The target is the ribosomal silencing factor RsfS from a Bacteroidales bacterium: MAKRIRKDKKTAQELLNIIIEAADEKKAQNIVALDLTPFETRVCDYFVICHADTTIQIESIVENIQVKTKKELNDAPFSVEGKQNSYWVILDYVNIVVHVMQTQAREYYELEKLWADAAIVKPKNVV

The starting binder is a nanobody, numbered sequentially along its chain: QVQLQESGGGLVQAGGSLRLSCAASGNISLSYVMGWYRQAPGKEREFVAAIIRDGLAGYADSVKGRFTISRDNAKNTVYLQMNSLKPEDTAVYYCASMNYGYWGQGTQVTVSS

Backbone model:
């Protein structure tokens, strides 16, 4: 908790848009953003959840997110977990935690139900 | 390669409490998302609770207010405190490393009326 300091709203929204765009470019499926900002004790501002069918597709999505966030915002994840088997990779950007999952993991664990009270932010191209 | 070992199950009267533990072995840290599931005889396995590294927890409606999931990352252990137990809570309880897809072997919880 102590060193995990959120960036301002404008910067977090720029990051969110770039993450969604990078995932979409590599054909990530069913990209969903969950808005946690109404919760004062939240661990981050947004969860981004998406999936793909194969390990290679997951790796491509994860790489493109990291490349685009670095190129456009000079931003890198605080941590990355799960790249070695690419079944379910988690990119922690502090304000945003990104879940890139194989399809079977997403269907099996039903992650969205854990935070059903969060508002769903549908992906859109906002310039 | 991660081995999950549940403990703390047993027989308890309705209204009683049990605390389940799940330890990760093999010098492996707990995964980002850890969870508990349960399966009663003849039923599909169902979600009970999940917790992420930073402590955010979610619960199935049937256990909210009665069960509490917690984790101690330093000890590589996840806990499920089960209070106000009911006969319908009788099941084998499984610990899961959800984002790696690993499961423990389960621990039996039996709640007598």
């Amino acid at each position: 908790m102590a060193k995990r300091i959120r960036k301002d709203k404008k910067t977090a929204q720029e990051l969110l848009n770039i993450i969604i765009e990078a995932a979409d470019e590599k054909k990530a499926q069913n990209i969903v953003a969950l808005d946690l900002t109404p919760f004062e004790t939240r661990v981050c501002d947004y969860f981004v959840i998406c999936h793909a069918d194969t390990t290679i597709q997951i790796e491509s999505i994860v790489e493109n997110i990291q490349v685009k966030t670095k190129k456009e915002l000079n931003d890198a994840p605080f941590s990355v977990e799960g790249k070695q088997n690419s079944y379910w990779v988690i990119l922690d950007y502090v304000n945003i935690v990104v879940h890139v999952m194989q399809t079977q993991a997403r269907e099996y664990y039903e992650l969205e139900k854990l935070w059903a009270d969060a508002a769903i932010v549908k992906p859109k191209n906002v310039v | 390669q991660v081995q999950l070992q549940e403990s703390g199950g047993g027989l308890v009267q309705a209204g009683g409490s049990l605390r389940l533990s799940c330890a990760a072995s093999g010098n492996i840290s707990l995964s980002y998302v850890m969870g508990w599931y349960r399966q009663a005889p003849g039923k599909e396995r169902e979600f009970v609770a999940a917790i992420i590294r930073d402590g955010l927890a979610g619960y199935a409606d049937s256990v909210k207010g009665r069960f509490t999931i917690s984790r101690d990352n330093a000890k590589n252990t996840v806990y499920l405190q089960m209070n106000s137990l009911k006969p319908e809570d009788t099941a084998v309880y499984y610990c899961a490393s959800m984002n790696y897809g690993y499961w423990g072997q389960g621990t039996q919880v039996t709640v007598s009326s």

All structures and effects on binding here come from computational prediction, not measurement.

## Design 1

Problem: What happens when the binder's CDR3 loop takes two mutations, asparagine 99 to threonine and tyrosine 100 to arginine?

Solution: The pair is expected to hurt. Thr99 keeps asparagine's hydrogen bond to target Glu81 and its packing on Trp88 and Ile90. Arg100 forms a salt bridge with Glu81 but gives up tyrosine's packing and its bond to the target's Gly82 backbone. Some distant hydrophobic contacts also vanish. Neither mutation can be blamed alone, and the starting design remains the running best.

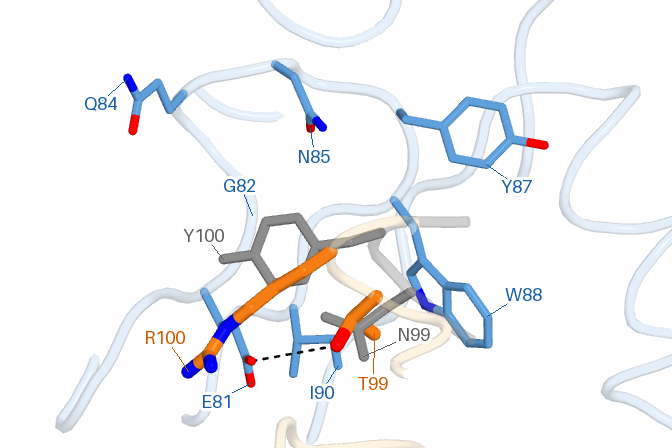
Asparagine 99 to threonine and tyrosine 100 to arginine near target Glu81, Gly82 and Trp88, with old side chains gray, new ones orange and target residues blue. Only one of the repeated predictions is pictured each time, with dashes for its possible hydrogen bonds; the description keeps to bonds found in a majority of the models.

## Design 2

Problem: How does serine 97 to tryptophan, in CDR3, fare?

Solution: It ranks lower and is dropped. Ser97 has no stable contact with the target, and with tryptophan the complex cannot be placed reliably, so contacts offer no explanation.

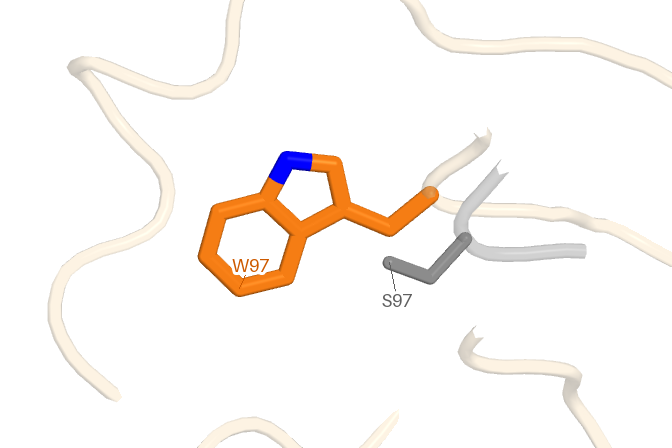
Serine 97 to tryptophan, with no target residue near enough to draw.

## Design 3

Problem: What does aspartate 54 to tryptophan do in CDR2?

Solution: It is predicted to improve binding and becomes the running best. Aspartate forms a salt bridge with target Arg4 and touches Val43. Tryptophan lies against Arg4, Val43 and Phe78 and hydrogen-bonds to Asp92. Binder Tyr32 also gains a bond to Asp92, while binder Arg53 switches its salt bridge from Asp92 to Glu81. A broad ring with a hydrogen-bond donor seems to suit this partly hydrophobic patch.

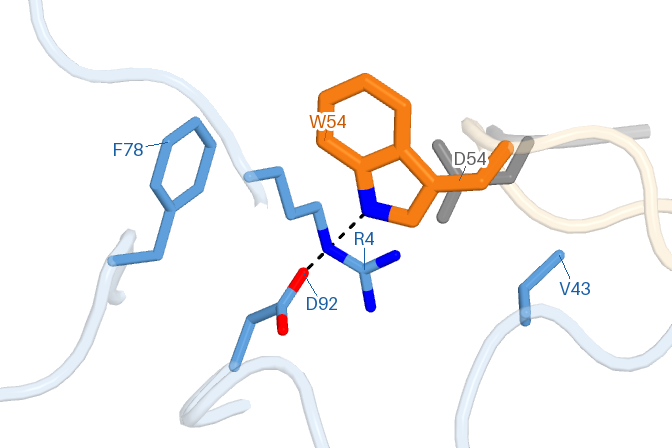
Aspartate 54 to tryptophan beside target Arg4, Val43, Phe78 and Asp92.

## Design 4

Problem: Does glycine 58 to alanine, also in CDR2, matter?

Solution: This is a better predicted binder, and the mutation is kept. Glycine only grazes target Leu114, whereas alanine rests against Leu114 and Trp115. The backbone of binder Ala57 gains a hydrogen bond to Trp115. The added methyl group probably fills a small hydrophobic gap.

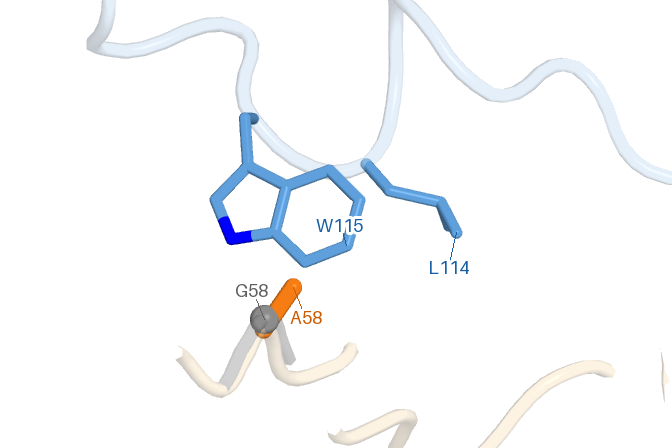
Glycine 58 to alanine beside target Leu114 and Trp115.

## Design 5

Problem: What follows from serine 31 to threonine in CDR1?

Solution: The ranking hardly moves, so serine stays. Both small side chains merely brush target Glu81, and binder Ile52 loses touch with target Val43 at no evident cost.

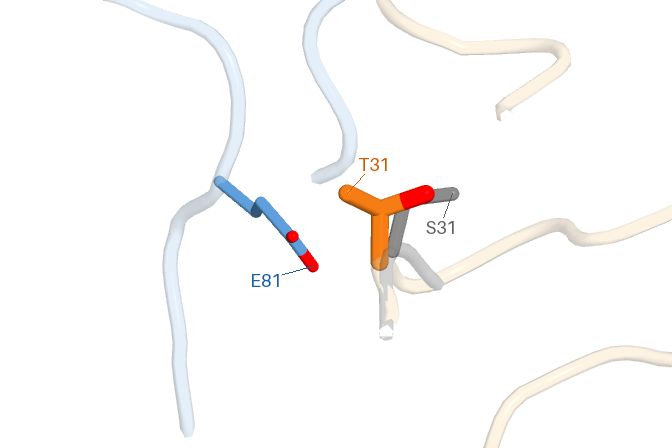
Serine 31 to threonine near target Glu81.

## Design 6

Problem: How do tyrosine 100 to phenylalanine and glycine 101 to asparagine work together in CDR3?

Solution: They are expected to help, and both join the running best. Phe100 loses the bond to target Gly82 but still covers Glu81 and Gly82, and reaches Gln84. Where glycine makes little contact, Asn101 leans on target Tyr87 and hydrogen-bonds to Tyr109. Binder Trp103 gains a bond to Tyr109 as binder Met98 loses its own. This design alone cannot divide the credit.

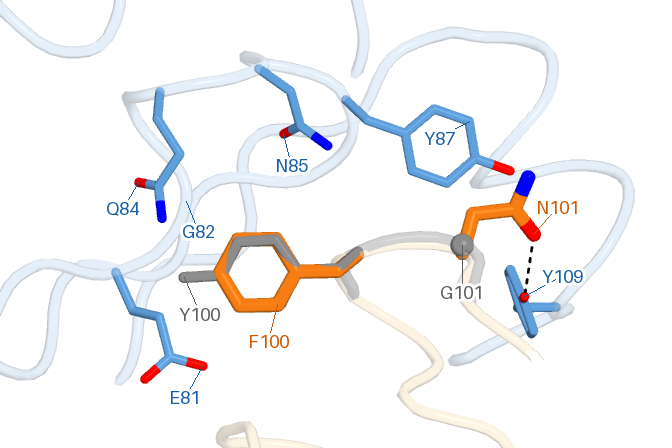
Tyrosine 100 to phenylalanine and glycine 101 to asparagine near target Glu81, Gln84, Tyr87 and Tyr109.

## Design 7

Problem: What is the effect of tyrosine 32 to leucine in CDR1 with arginine 53 to histidine in CDR2?

Solution: The pair is predicted to impair binding severely and is discarded. Leu32 keeps the backbone bond to target Glu81 and the contact with Ile90, but loses Asp92 and Val97. His53 holds no lasting contact in place of arginine's salt bridge to Glu81. Binder Trp54 also loses target Phe78 and its bond to Asp92. Either mutation could be responsible.

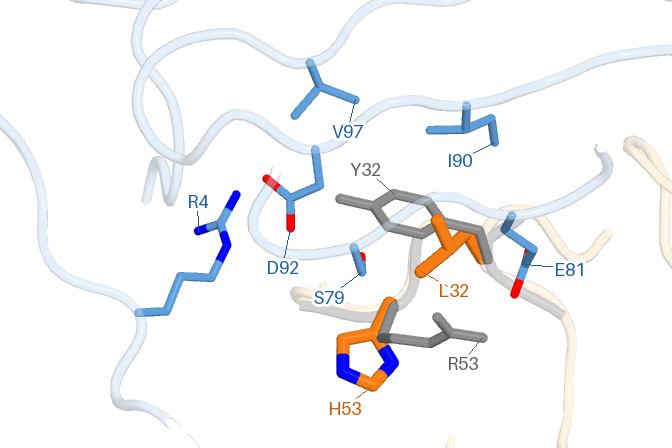
Tyrosine 32 to leucine and arginine 53 to histidine near target Glu81, Ile90, Asp92 and Val97.

## Design 8

Problem: Where does phenylalanine 100 to arginine rank?

Solution: It is about level with the running best, which stands. A salt bridge to target Glu81 replaces the ring's packing, apparently an even trade. This hints that Thr99 causes the drop in design 1, although the surrounding sequence differs.

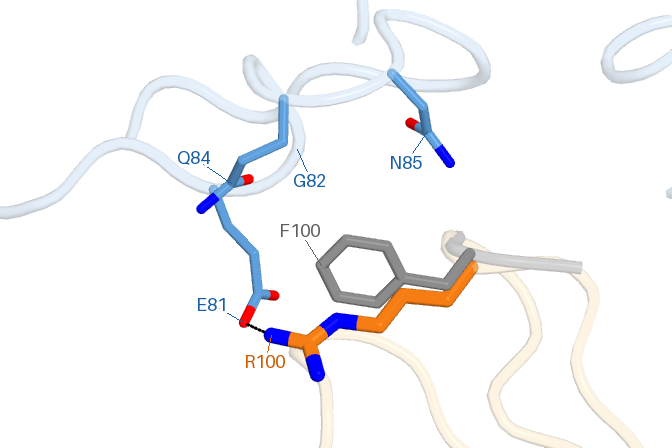
Phenylalanine 100 to arginine near target Glu81, Gly82 and Gln84.

## Design 9

Problem: What about phenylalanine 100 to tyrosine?

Solution: Predicted binding is essentially unchanged, and phenylalanine stays. Tyrosine regains the bond to the target's Gly82 backbone and gives up Gln84. Since this undoes half of design 6 without a clear loss, that gain appears to come from Asn101.

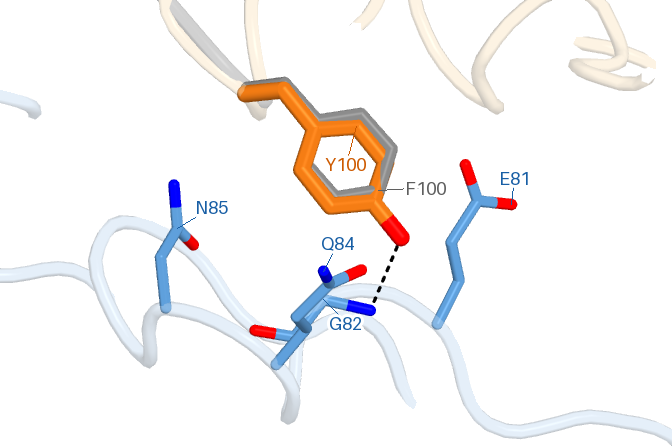
Phenylalanine 100 to tyrosine near target Glu81, Gly82 and Gln84.

## Design 10

Problem: How does the binder respond to phenylalanine 100 to alanine with asparagine 101 to serine?

Solution: It becomes a poorer predicted binder, so neither is kept. Ala100 loses the ring's contacts, and Ser101 touches target Tyr87 without bonding to Tyr109. Binder Tyr37 and Trp103 also let go of Tyr109, though Met98 recovers its backbone bond there. The shorter side chains may lack reach, but their effects cannot be separated.

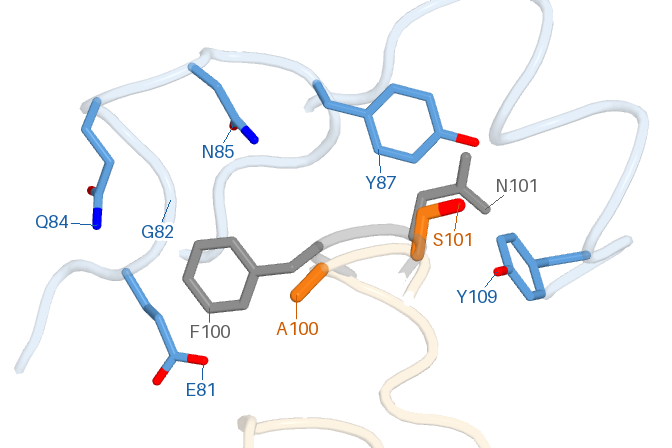
Phenylalanine 100 to alanine and asparagine 101 to serine near target Glu81, Tyr87 and Tyr109.

## Design 11

Problem: How does serine 31 to threonine behave in the current running best?

Solution: It again ranks about the same and is not adopted. Either residue only skims target Glu81. This time binder Ile52 loses its contact with target Trp115.

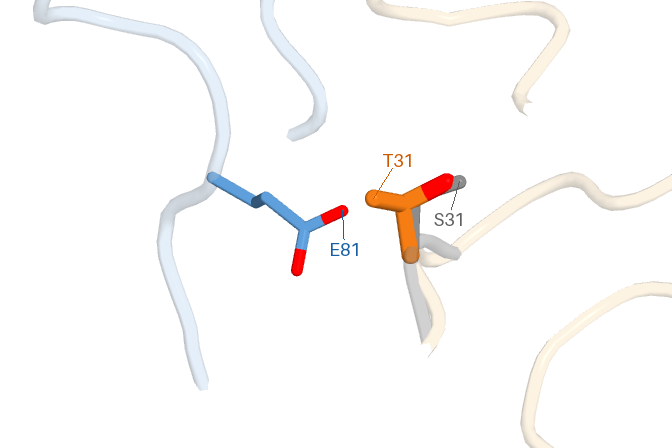
Serine 31 to threonine beside target Glu81.

## Design 12

Problem: What does arginine 53 to tyrosine do?

Solution: It is expected to hurt, and arginine stays. The salt bridge to target Glu81 disappears, and tyrosine finds no stable partner. Histidine finds none either, which suggests that this position needs a long, positively charged side chain.

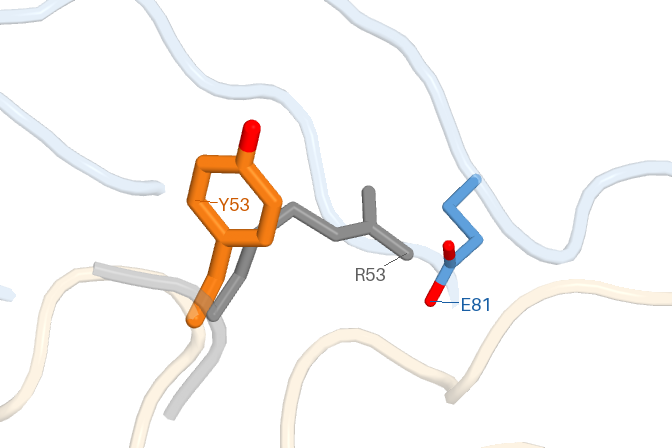
Arginine 53 to tyrosine near target Glu81.

## Design 13

Problem: What comes of tyrosine 32 to lysine?

Solution: It ranks far lower and is set aside. Lysine retains the backbone bond to target Glu81, touches Ile90 and adds a hydrogen bond to Ser79, but loses Asp92 and Val97. Binder Arg53 loses its salt bridge, and Trp54 is again parted from target Phe78. Together with the leucine design, this suggests that tyrosine's ring and hydroxyl help organize the neighboring contacts.

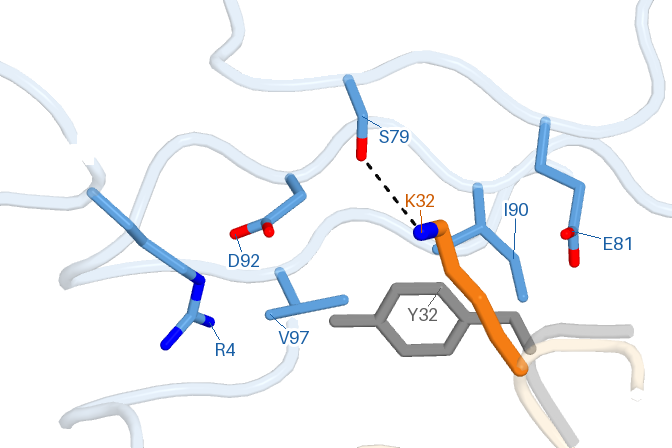
Tyrosine 32 to lysine near target Ser79, Glu81, Ile90, Asp92 and Val97.

## Design 14

Problem: How does asparagine 99 to lysine fare?

Solution: It is a much poorer predicted binder and is dropped. Asparagine bonds to target Glu81 while nestling against Trp88 and Ile90. With lysine, no trustworthy arrangement emerges, so the cause is uncertain. The site may be particular about side-chain shape.

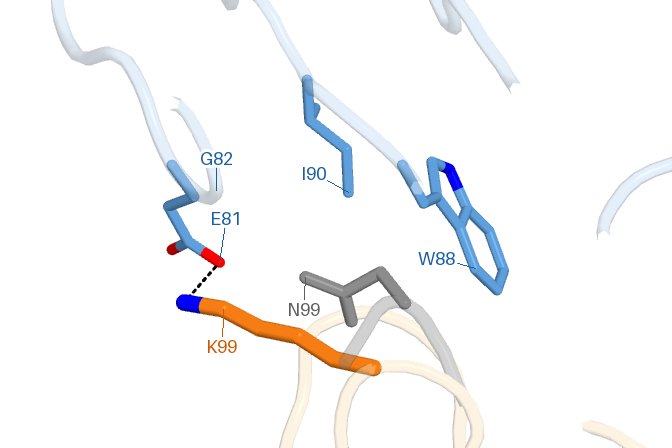
Asparagine 99 to lysine near target Glu81, Trp88 and Ile90.

## Design 15

Problem: What happens with serine 31 to arginine in CDR1 plus alanine 50 to glycine in CDR2?

Solution: The pair is expected to hurt badly, and neither is kept. Arg31 lies against target Glu81 without forming a salt bridge. Gly50 loses alanine's light touch on target Leu114, and binder Ala57 loses its bond to Trp115. Glycine may loosen CDR2, but neither mutation is tested alone.

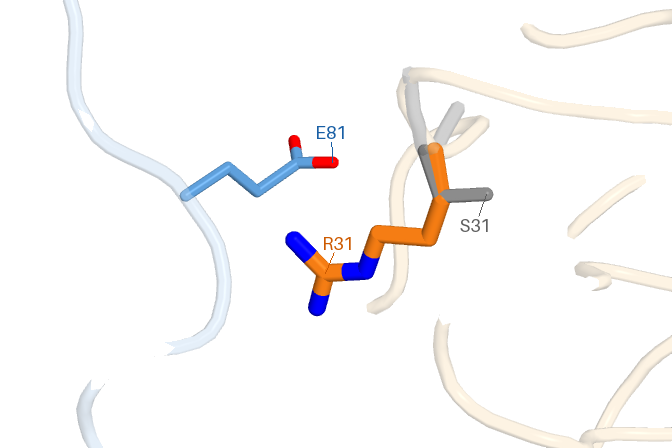
Serine 31 to arginine near target Glu81.

## Design 16

Problem: What is the effect of asparagine 101 to arginine?

Solution: It is predicted to impair binding greatly, so asparagine stays. Arginine still touches target Tyr87, but neither it nor binder Trp103 bonds to Tyr109. Farther away, binder Tyr32 and Ala57 lose their bonds to target Asp92 and Trp115. Like serine, arginine seems unable to reproduce asparagine's geometry at Tyr109.

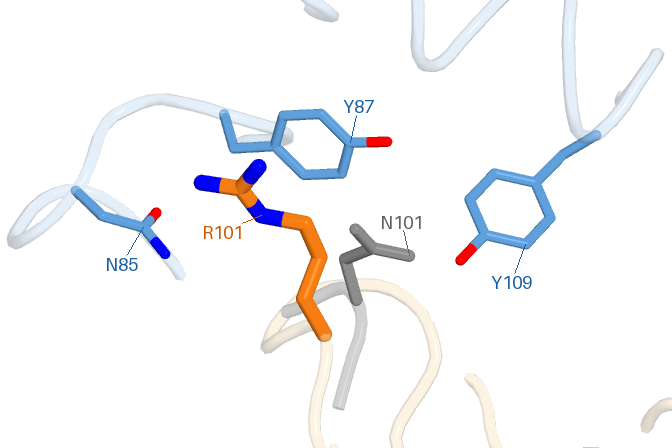
Asparagine 101 to arginine near target Asn85, Tyr87 and Tyr109.

## Design 17

Problem: Where does serine 31 to tyrosine rank?

Solution: It ranks lower and is not kept. Serine's faint contact with target Glu81 goes, and tyrosine makes no steady one. So small a change does not explain the drop.

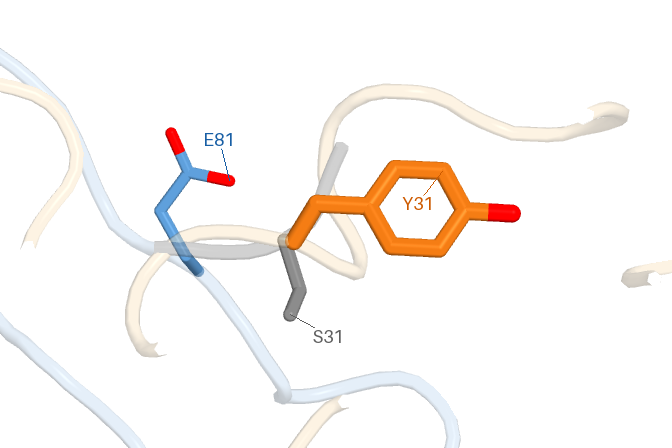
Serine 31 to tyrosine near target Glu81.

## What the target wants

The overall best is design 6, which carries aspartate 54 to tryptophan, glycine 58 to alanine, tyrosine 100 to phenylalanine and glycine 101 to asparagine. It ranks far higher than the start, with a confidently predicted interface.

Its sequence is: QVQLQESGGGLVQAGGSLRLSCAASGNISLSYVMGWYRQAPGKEREFVAAIIRWGLAAYADSVKGRFTISRDNAKNTVYLQMNSLKPEDTAVYYCASMNFNYWGQGTQVTVSS

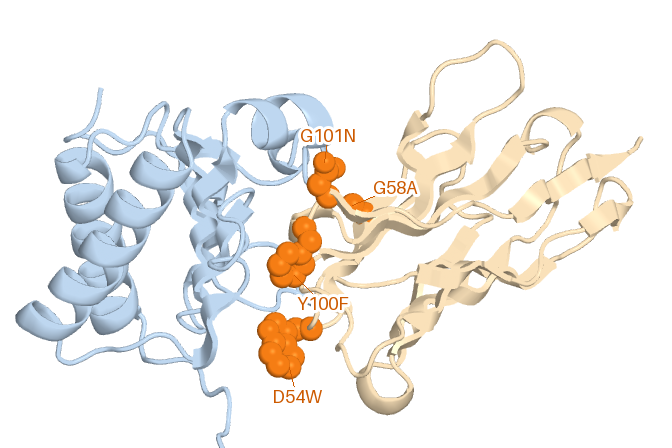
The final complex, with the target pale blue, the binder pale orange and side chains that differ from the start as orange spheres.

On the target's strands, the predictions favor binder Tyr32 spanning Ile90, Asp92 and Val97, with positively charged Arg53 and compact, polar Asn99 meeting Glu81. Beside them, binder Trp54 supplies a large ring for target Val43 and Phe78 and a hydrogen bond to Asp92.

At target Leu114 and Trp115, they favor the methyl group of binder Ala58, alongside the untested hydrophobic contacts of binder Phe47, Ile52 and Leu56. At target Tyr109, they favor hydrogen bonds from binder Asn101 and Trp103.

Binder position 100 accepts phenylalanine, tyrosine or arginine, and position 31 accepts serine or threonine. The predictions argue against bulky residues at 31 or 97, lysine at 32 or 99, arginine at 101, and giving up the positive charge at 53.